User: The target is 2-amino-4-hydroxy-6-hydroxymethyldihydropteridine pyrophosphokinase from Thermodesulfobium: MPFSFLSLGSNIGYRKEYIKKAIRFLKKNCCEVIAVSHIYSTDPLEITDQPNFANCLILIKTKLSPKALLYICKHIEKEIGRFETFRYGPRVIDIDILSYNYYIGNNDMMEILNLSYKIVEKDLVVPHPKIVERDFIKALFNEILGRFYKKLQGVNRGDKIGYRTG

The starting minibinder is: DDDDDLLLALIAIQIIFKILIAQGGASPSEVKKWRDIFSELAKVTKNPEVKEGLEELVSMMESGKPIEEDAEKYQKIMEEAVKDLQKQ

The two are predicted to dock like this:
Amino acid sequence: MPFSFLSLGSNIGYRKEYIKKAIRFLKKNCCEVIAVSHIYSTDPLEITDQPNFANCLILIKTKLSPKALLYICKHIEKEIGRFETFRYGPRVIDIDILSYNYYIGNNDMMEILNLSYKIVEKDLVVPHPKIVERDFIKALFNEILGRFYKKLQGVNRGDKIGYRTG
Amino acid sequence: DDDDDLLLALIAIQIIFKILIAQGGASPSEVKKWRDIFSELAKVTKNPEVKEGLEELVSMMESGKPIEEDAEKYQKIMEEAVKDLQKQ
Repeated sequence: MPFSFLSLGSNIGYRKEYIKKAIRFLKKNCCEVIAVSHIYSTDPLEITDQPNFANCLILIKTKLSPKALLYICKHIEKEIGRFETFRYGPRVIDIDILSYNYYIGNNDMMEILNLSYKIVEKDLVVPHPKIVERDFIKALFNEILGRFYKKLQGVNRGDKIGYRTG
Repeated sequence: DDDDDLLLALIAIQIIFKILIAQGGASPSEVKKWRDIFSELAKVTKNPEVKEGLEELVSMMESGKPIEEDAEKYQKIMEEAVKDLQKQ
């Protein structure tokens, strides 16, 4: 079953709530959420030369094809934006497919999506990494990596020691 | 389940690696961190082909060459490890 890393970003309004709502919509649309990073956000009171944003990384498991997943992501963006049209307009959340990994006996699909900077397909666009600051994406992937790495170490050490010392 | 966690860790590392190469390479502390991670992952995998690939990555990082000089080789070894885990 395919795995996909998604970036959920919002730069206006109730940023964290839009991210949480997007996760709920993904769960209703054939996406099992495996992991959710911390929401990385700017300080609301901080004066910076960068726009305010909130981002998190999620890992999903899905049977949706890459194009079907893209369609669902774009539909969710529009649905959340429609609820906020009065206050902030329709563009309050971005859902970006960063990777799509699938074993099918031919690995071309996986390799294409793992090169998330370039998509050759006409209607399937992976966000340019320059639009999203590299350090915060790297930090989110390091957080998720740390969770799986710690689980791998814990399975080898932690859960079995109590029963096996006798 | 251990293979699923290893698979997902490697996918995350591949993406971080692509970001680092696009930034012009990795600092010495980042290289040490990755080498230590690959070394520990090699100890936990039961797949001998995956283990061999991870050990090769460690050896390449121990050489002291900047990772960007061999970026395609790093990517290929990680891709083969991901493929080998997904076949199971």

Reply: Every structure and binding outcome here is computed rather than measured.

User: Is I to L at binder position 19 harmful or helpful?

Reply: Harmful, the predictions say. In the binder's first helix, I19 rests against target I137 and K138. Leucine leaves no reliable pose, so branching may matter here. The start remains the working design.

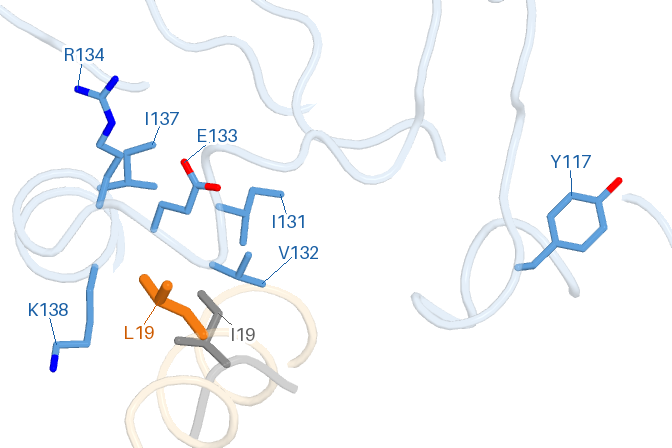
Position 19, I to L, near target I137 and K138, with the old side chain gray, the new orange and the target blue. Here and below, any dashes link polar atoms that lie close in one sampled model; only those that persist from model to model count as bonds in the text.

User: What's the verdict on I to D at 19 with L to E at 41?

Reply: Unfavourable, with weaker predicted binding. Acids replace hydrophobic side chains that met target I137 and K138 (position 19) and Y149 (position 41, second helix). Again the pose is uncertain, and neither edit stays.

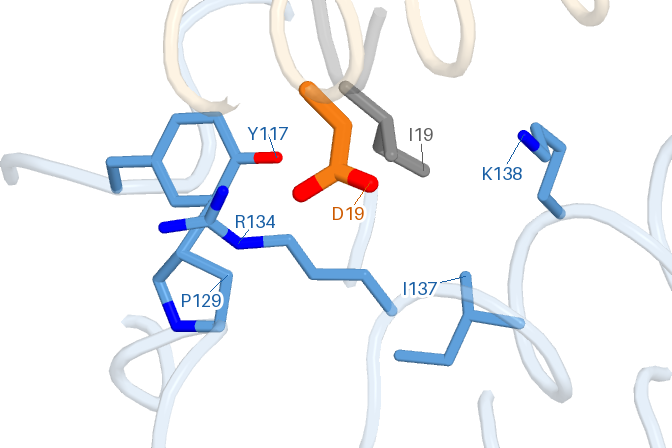
Position 19, I to D, overlaid on the earlier pose near target I137 and K138.

User: After A to I at 12 and L to M at 85, does binding go down?

Reply: No, predicted binding rises greatly. Alanine only grazed the target, whereas isoleucine reaches into its hydrophobic patch of F5, F141, I144, L145 and F148. M85 makes no lasting contact, so filling that patch is the likelier cause, though unproven. Both edits enter the working design.

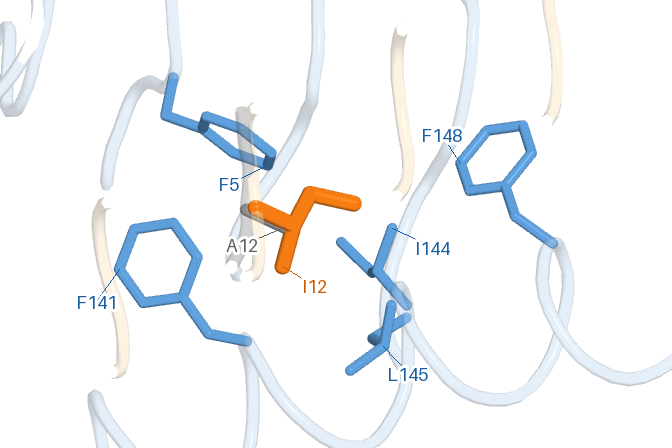
Position 12, A to I, among target F5, F141, I144, L145 and F148.

User: True or false: I to N at 11 with I to Y at 15 changes binding very little.

Reply: False; predicted binding deteriorates sharply. Position 11 trades target N101 for F3, while tyrosine at 15 keeps isoleucine's neighbours, adds S99 and hydrogen-bonds to N101. Burying polar groups may cost more than that bond returns. Both are dropped.

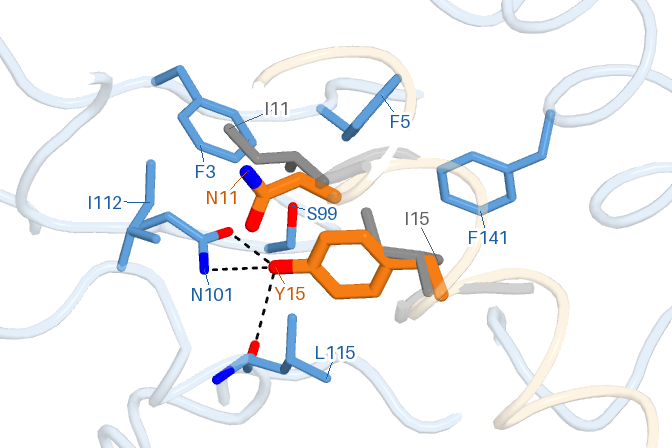
Positions 11, I to N, and 15, I to Y, near target F3, F5 and N101.

User: For D to E at 4, which way does binding move?

Reply: Upward, in the model. Aspartate had no stable contact. The longer glutamate reaches target F3 and forms a salt bridge with K61, plausibly explaining the gain. It joins the working design.

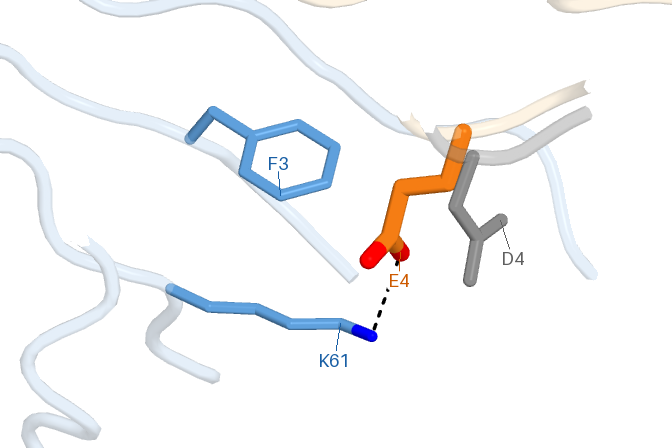
Position 4, D to E, beside target F3 and K61.

User: Is I to V at 12 with K to N at 18 harmful or helpful?

Reply: Helpful, as predicted. The smaller valine sits against target L59 and F148, and asparagine adds a hydrogen bond to target L115's backbone that lysine lacked. The binder shifts, bringing its I11 and I15 onto target F3 and breaking the new salt bridge. Credit can't be divided, and both edits carry forward.

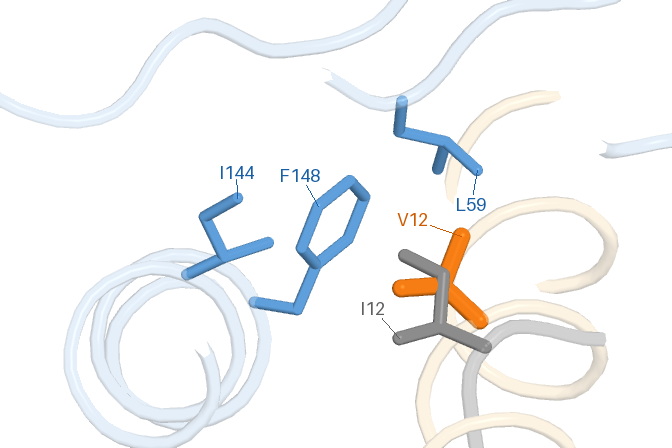
Position 12, I to V, near target L59 and F148, with the old binder overlaid on the new pose.

User: What's the verdict on N to Y at 18 with W to Y at 34?

Reply: Unfavourable, with much weaker predicted binding. Position 34 still meets target L145, but position 18 gives up its hydrogen bond for contact with N114 and S116. Binder M78 and E79 also lose their hold on target L115, so disturbing that loop may be costly. Neither stays.

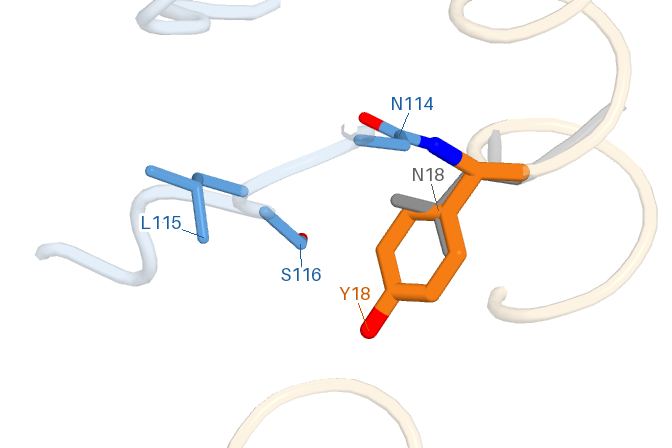
Position 18, N to Y, beside target N114, L115 and S116.

User: After M to A at 78, does binding go down?

Reply: Yes, steeply in the prediction. Methionine, in the binder's fourth helix, leans on target L115. Alanine hardly reaches it and the pose changes, suggesting that a long hydrophobic side chain anchors this helix. M78 stays.

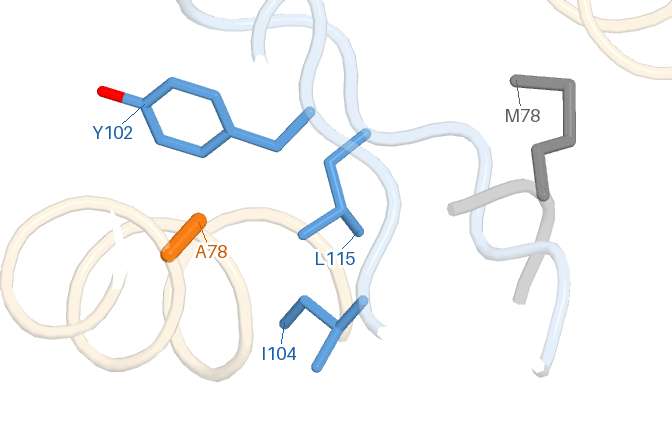
Position 78, M to A, near target Y102, I104 and L115.

User: True or false: L to K at 41 with E to D at 79 changes binding very little.

Reply: False; modelled binding falls greatly. The binder sits differently, with lysine meeting target Y149 and N156 instead of hydrophobic L152. Aspartate, perhaps too short, loses glutamate's contact with target L113 and hydrogen bond to the L115 backbone. Either could be responsible, and both are discarded.

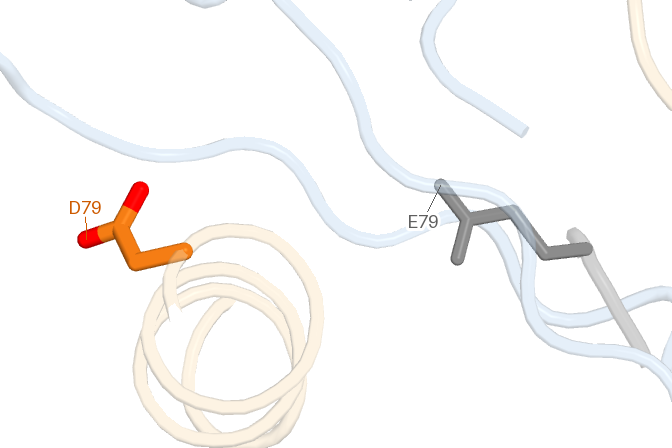
Position 79, E to D, with no target residue close enough to draw.

User: For I to L at 16 with D to N at 36, which way does binding move?

Reply: Far downward, as computed. Position 36 only brushes target Y149 either way. Position 16 keeps target F141 and L145 but exchanges F5 for polar N142 as the pose shifts, making it the likelier cause. Neither is kept.

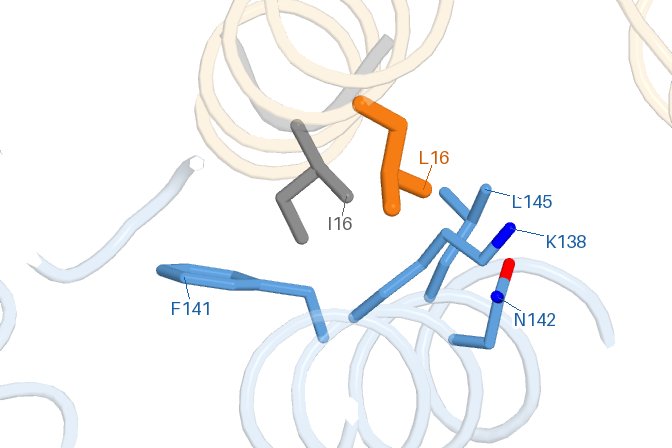
Position 16, I to L, near target F141, N142 and L145.

User: Is V to Y at 12 with E to M at 40 harmful or helpful?

Reply: Very harmful, by prediction. In a different pose, tyrosine leaves target L59 and F148 for a site around F5, I131 and F141, possibly because it is too bulky for valine's place. Methionine cannot make glutamate's hydrogen bond to target N156. The working design takes neither.

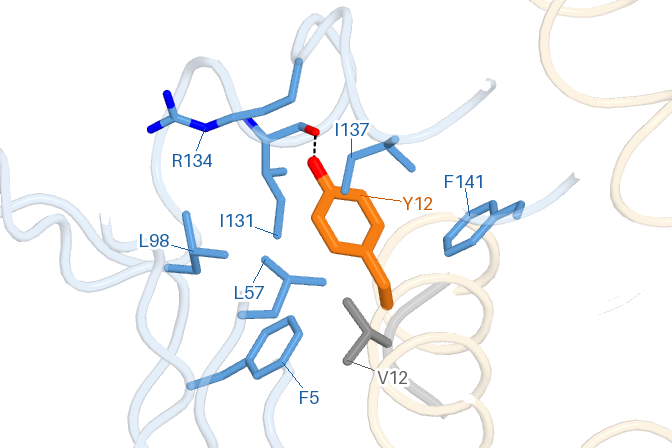
Position 12, V to Y, among target F5, I131, I137 and F141.

User: What's the verdict on I to L at 16 alone?

Reply: Unfavourable, with far weaker predicted binding, so this edit suffices for a large loss. Leucine again loses target F5, touching K138 and N142 instead. The binder's E4 salt bridge returns without rescuing it. Isoleucine's shape seems to fit better, and it stays.

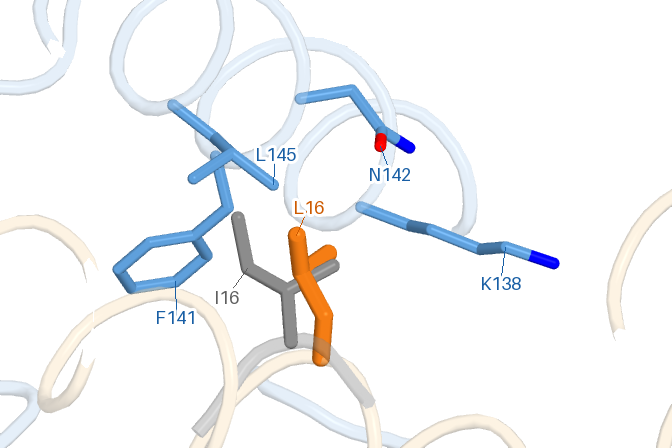
Position 16, I to L, beside target K138, F141, N142 and L145.

User: After I to L at 11 and I to N at 37, does binding go down?

Reply: Yes, heavily in the model. Position 11 keeps target F3 but swaps L113 for I112. Isoleucine at 37 covered target L145 and Y149, while polar asparagine only skims L145, plausibly leaving hydrophobic surface exposed. Both are rejected.

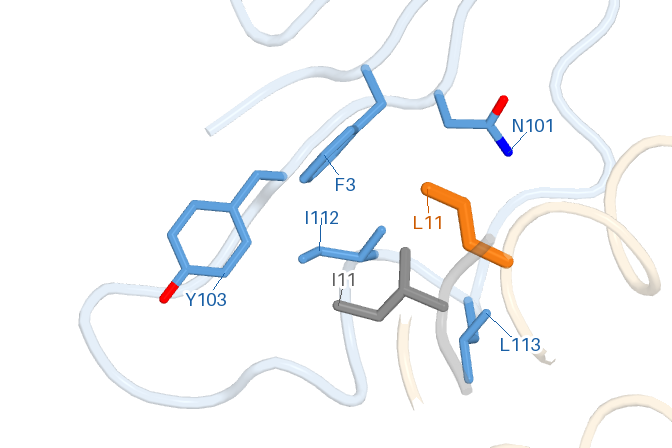
Position 11, I to L, near target F3, I112 and L113.

User: True or false: V to T at 44 changes binding very little.

Reply: False; predicted binding drops sharply. Threonine replaces a methyl with a hydroxyl and loses valine's contact with target N156. The binder shifts, and its L8 leaves target F148. The contacts don't fully explain so large an effect. V44 remains.

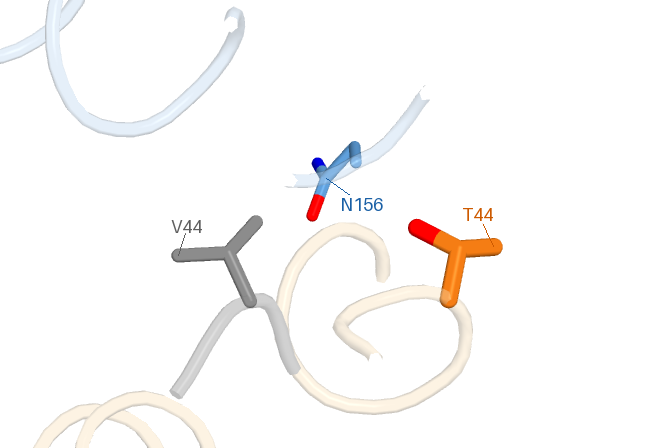
Position 44, V to T, near target N156.

User: For I to E at 15 with K to H at 33, which way does binding move?

Reply: Steeply downward, in the prediction. Glutamate hydrogen-bonds to target S99 and N101 but loses isoleucine's contact with F3, and burying a charge beside F5 is probably costly. Histidine loses lysine's hydrogen bond to target N142. Neither carries forward.

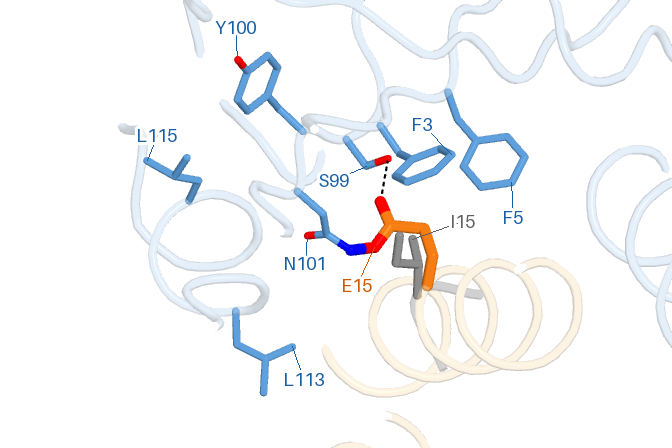
Position 15, I to E, near target F3, F5, S99 and N101.

User: Is I to F at 11 with E to D at 40 harmful or helpful?

Reply: Strongly harmful, as modelled. Phenylalanine keeps target F3 and L113 and adds Y102 and Y103, but the binder shifts, perhaps to accommodate the ring. The shorter aspartate hydrogen-bonds to target Y149 and loses N156. Neither is retained.

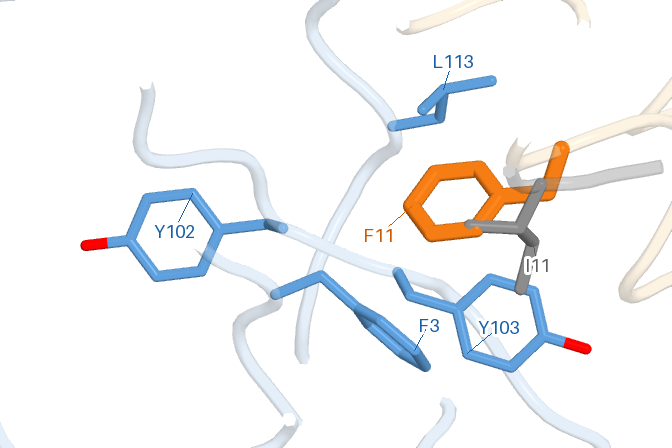
Position 11, I to F, among target F3, Y102, Y103 and L113.

User: Which design is best overall, and what does this target want?

Reply: The best carries D to E at 4, A to V at 12, K to N at 18 and L to M at 85. It has a confident modelled interface and far better predicted binding than the start: DDDEDLLLALIVIQIIFNILIAQGGASPSEVKKWRDIFSELAKVTKNPEVKEGLEELVSMMESGKPIEEDAEKYQKIMEEAVKDMQKQ

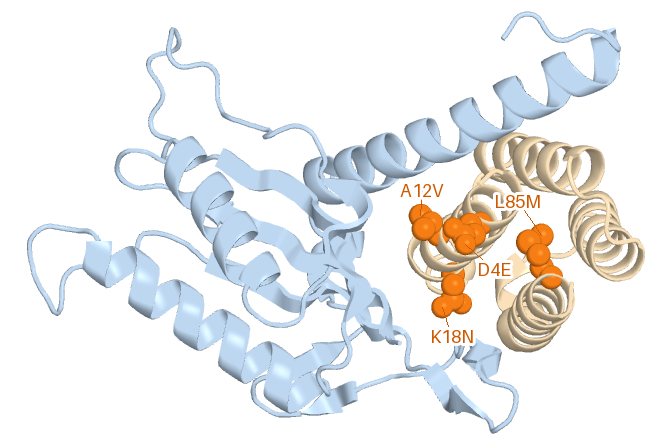
The final complex, with the target pale blue, the binder pale orange and changed side chains as orange spheres.

The predictions favor branched aliphatic side chains along the binder's first helix: L8, I11, V12, I15, I16 and I19 cover the hydrophobic surface around target F3, F5, L59, F141 and F148. In the second helix, hydrophobic W34, I37 and L41 meet target L145, Y149 and L152, with V44 against N156. In the fourth, the long M78 holds target L115.

At the edges, they favor polar side chains of suitable reach: binder N18 and E79 hydrogen-bond to the target's L115 backbone, K33 to N142, and E40 to N156.

They disfavor leucine at 16 or 19, alanine at 78 and threonine at 44. On evidence from paired edits only, they also argue against aromatic rings at 11, 12, 15 or 18, polar groups in the hydrophobic centre, and shortening E40 or E79.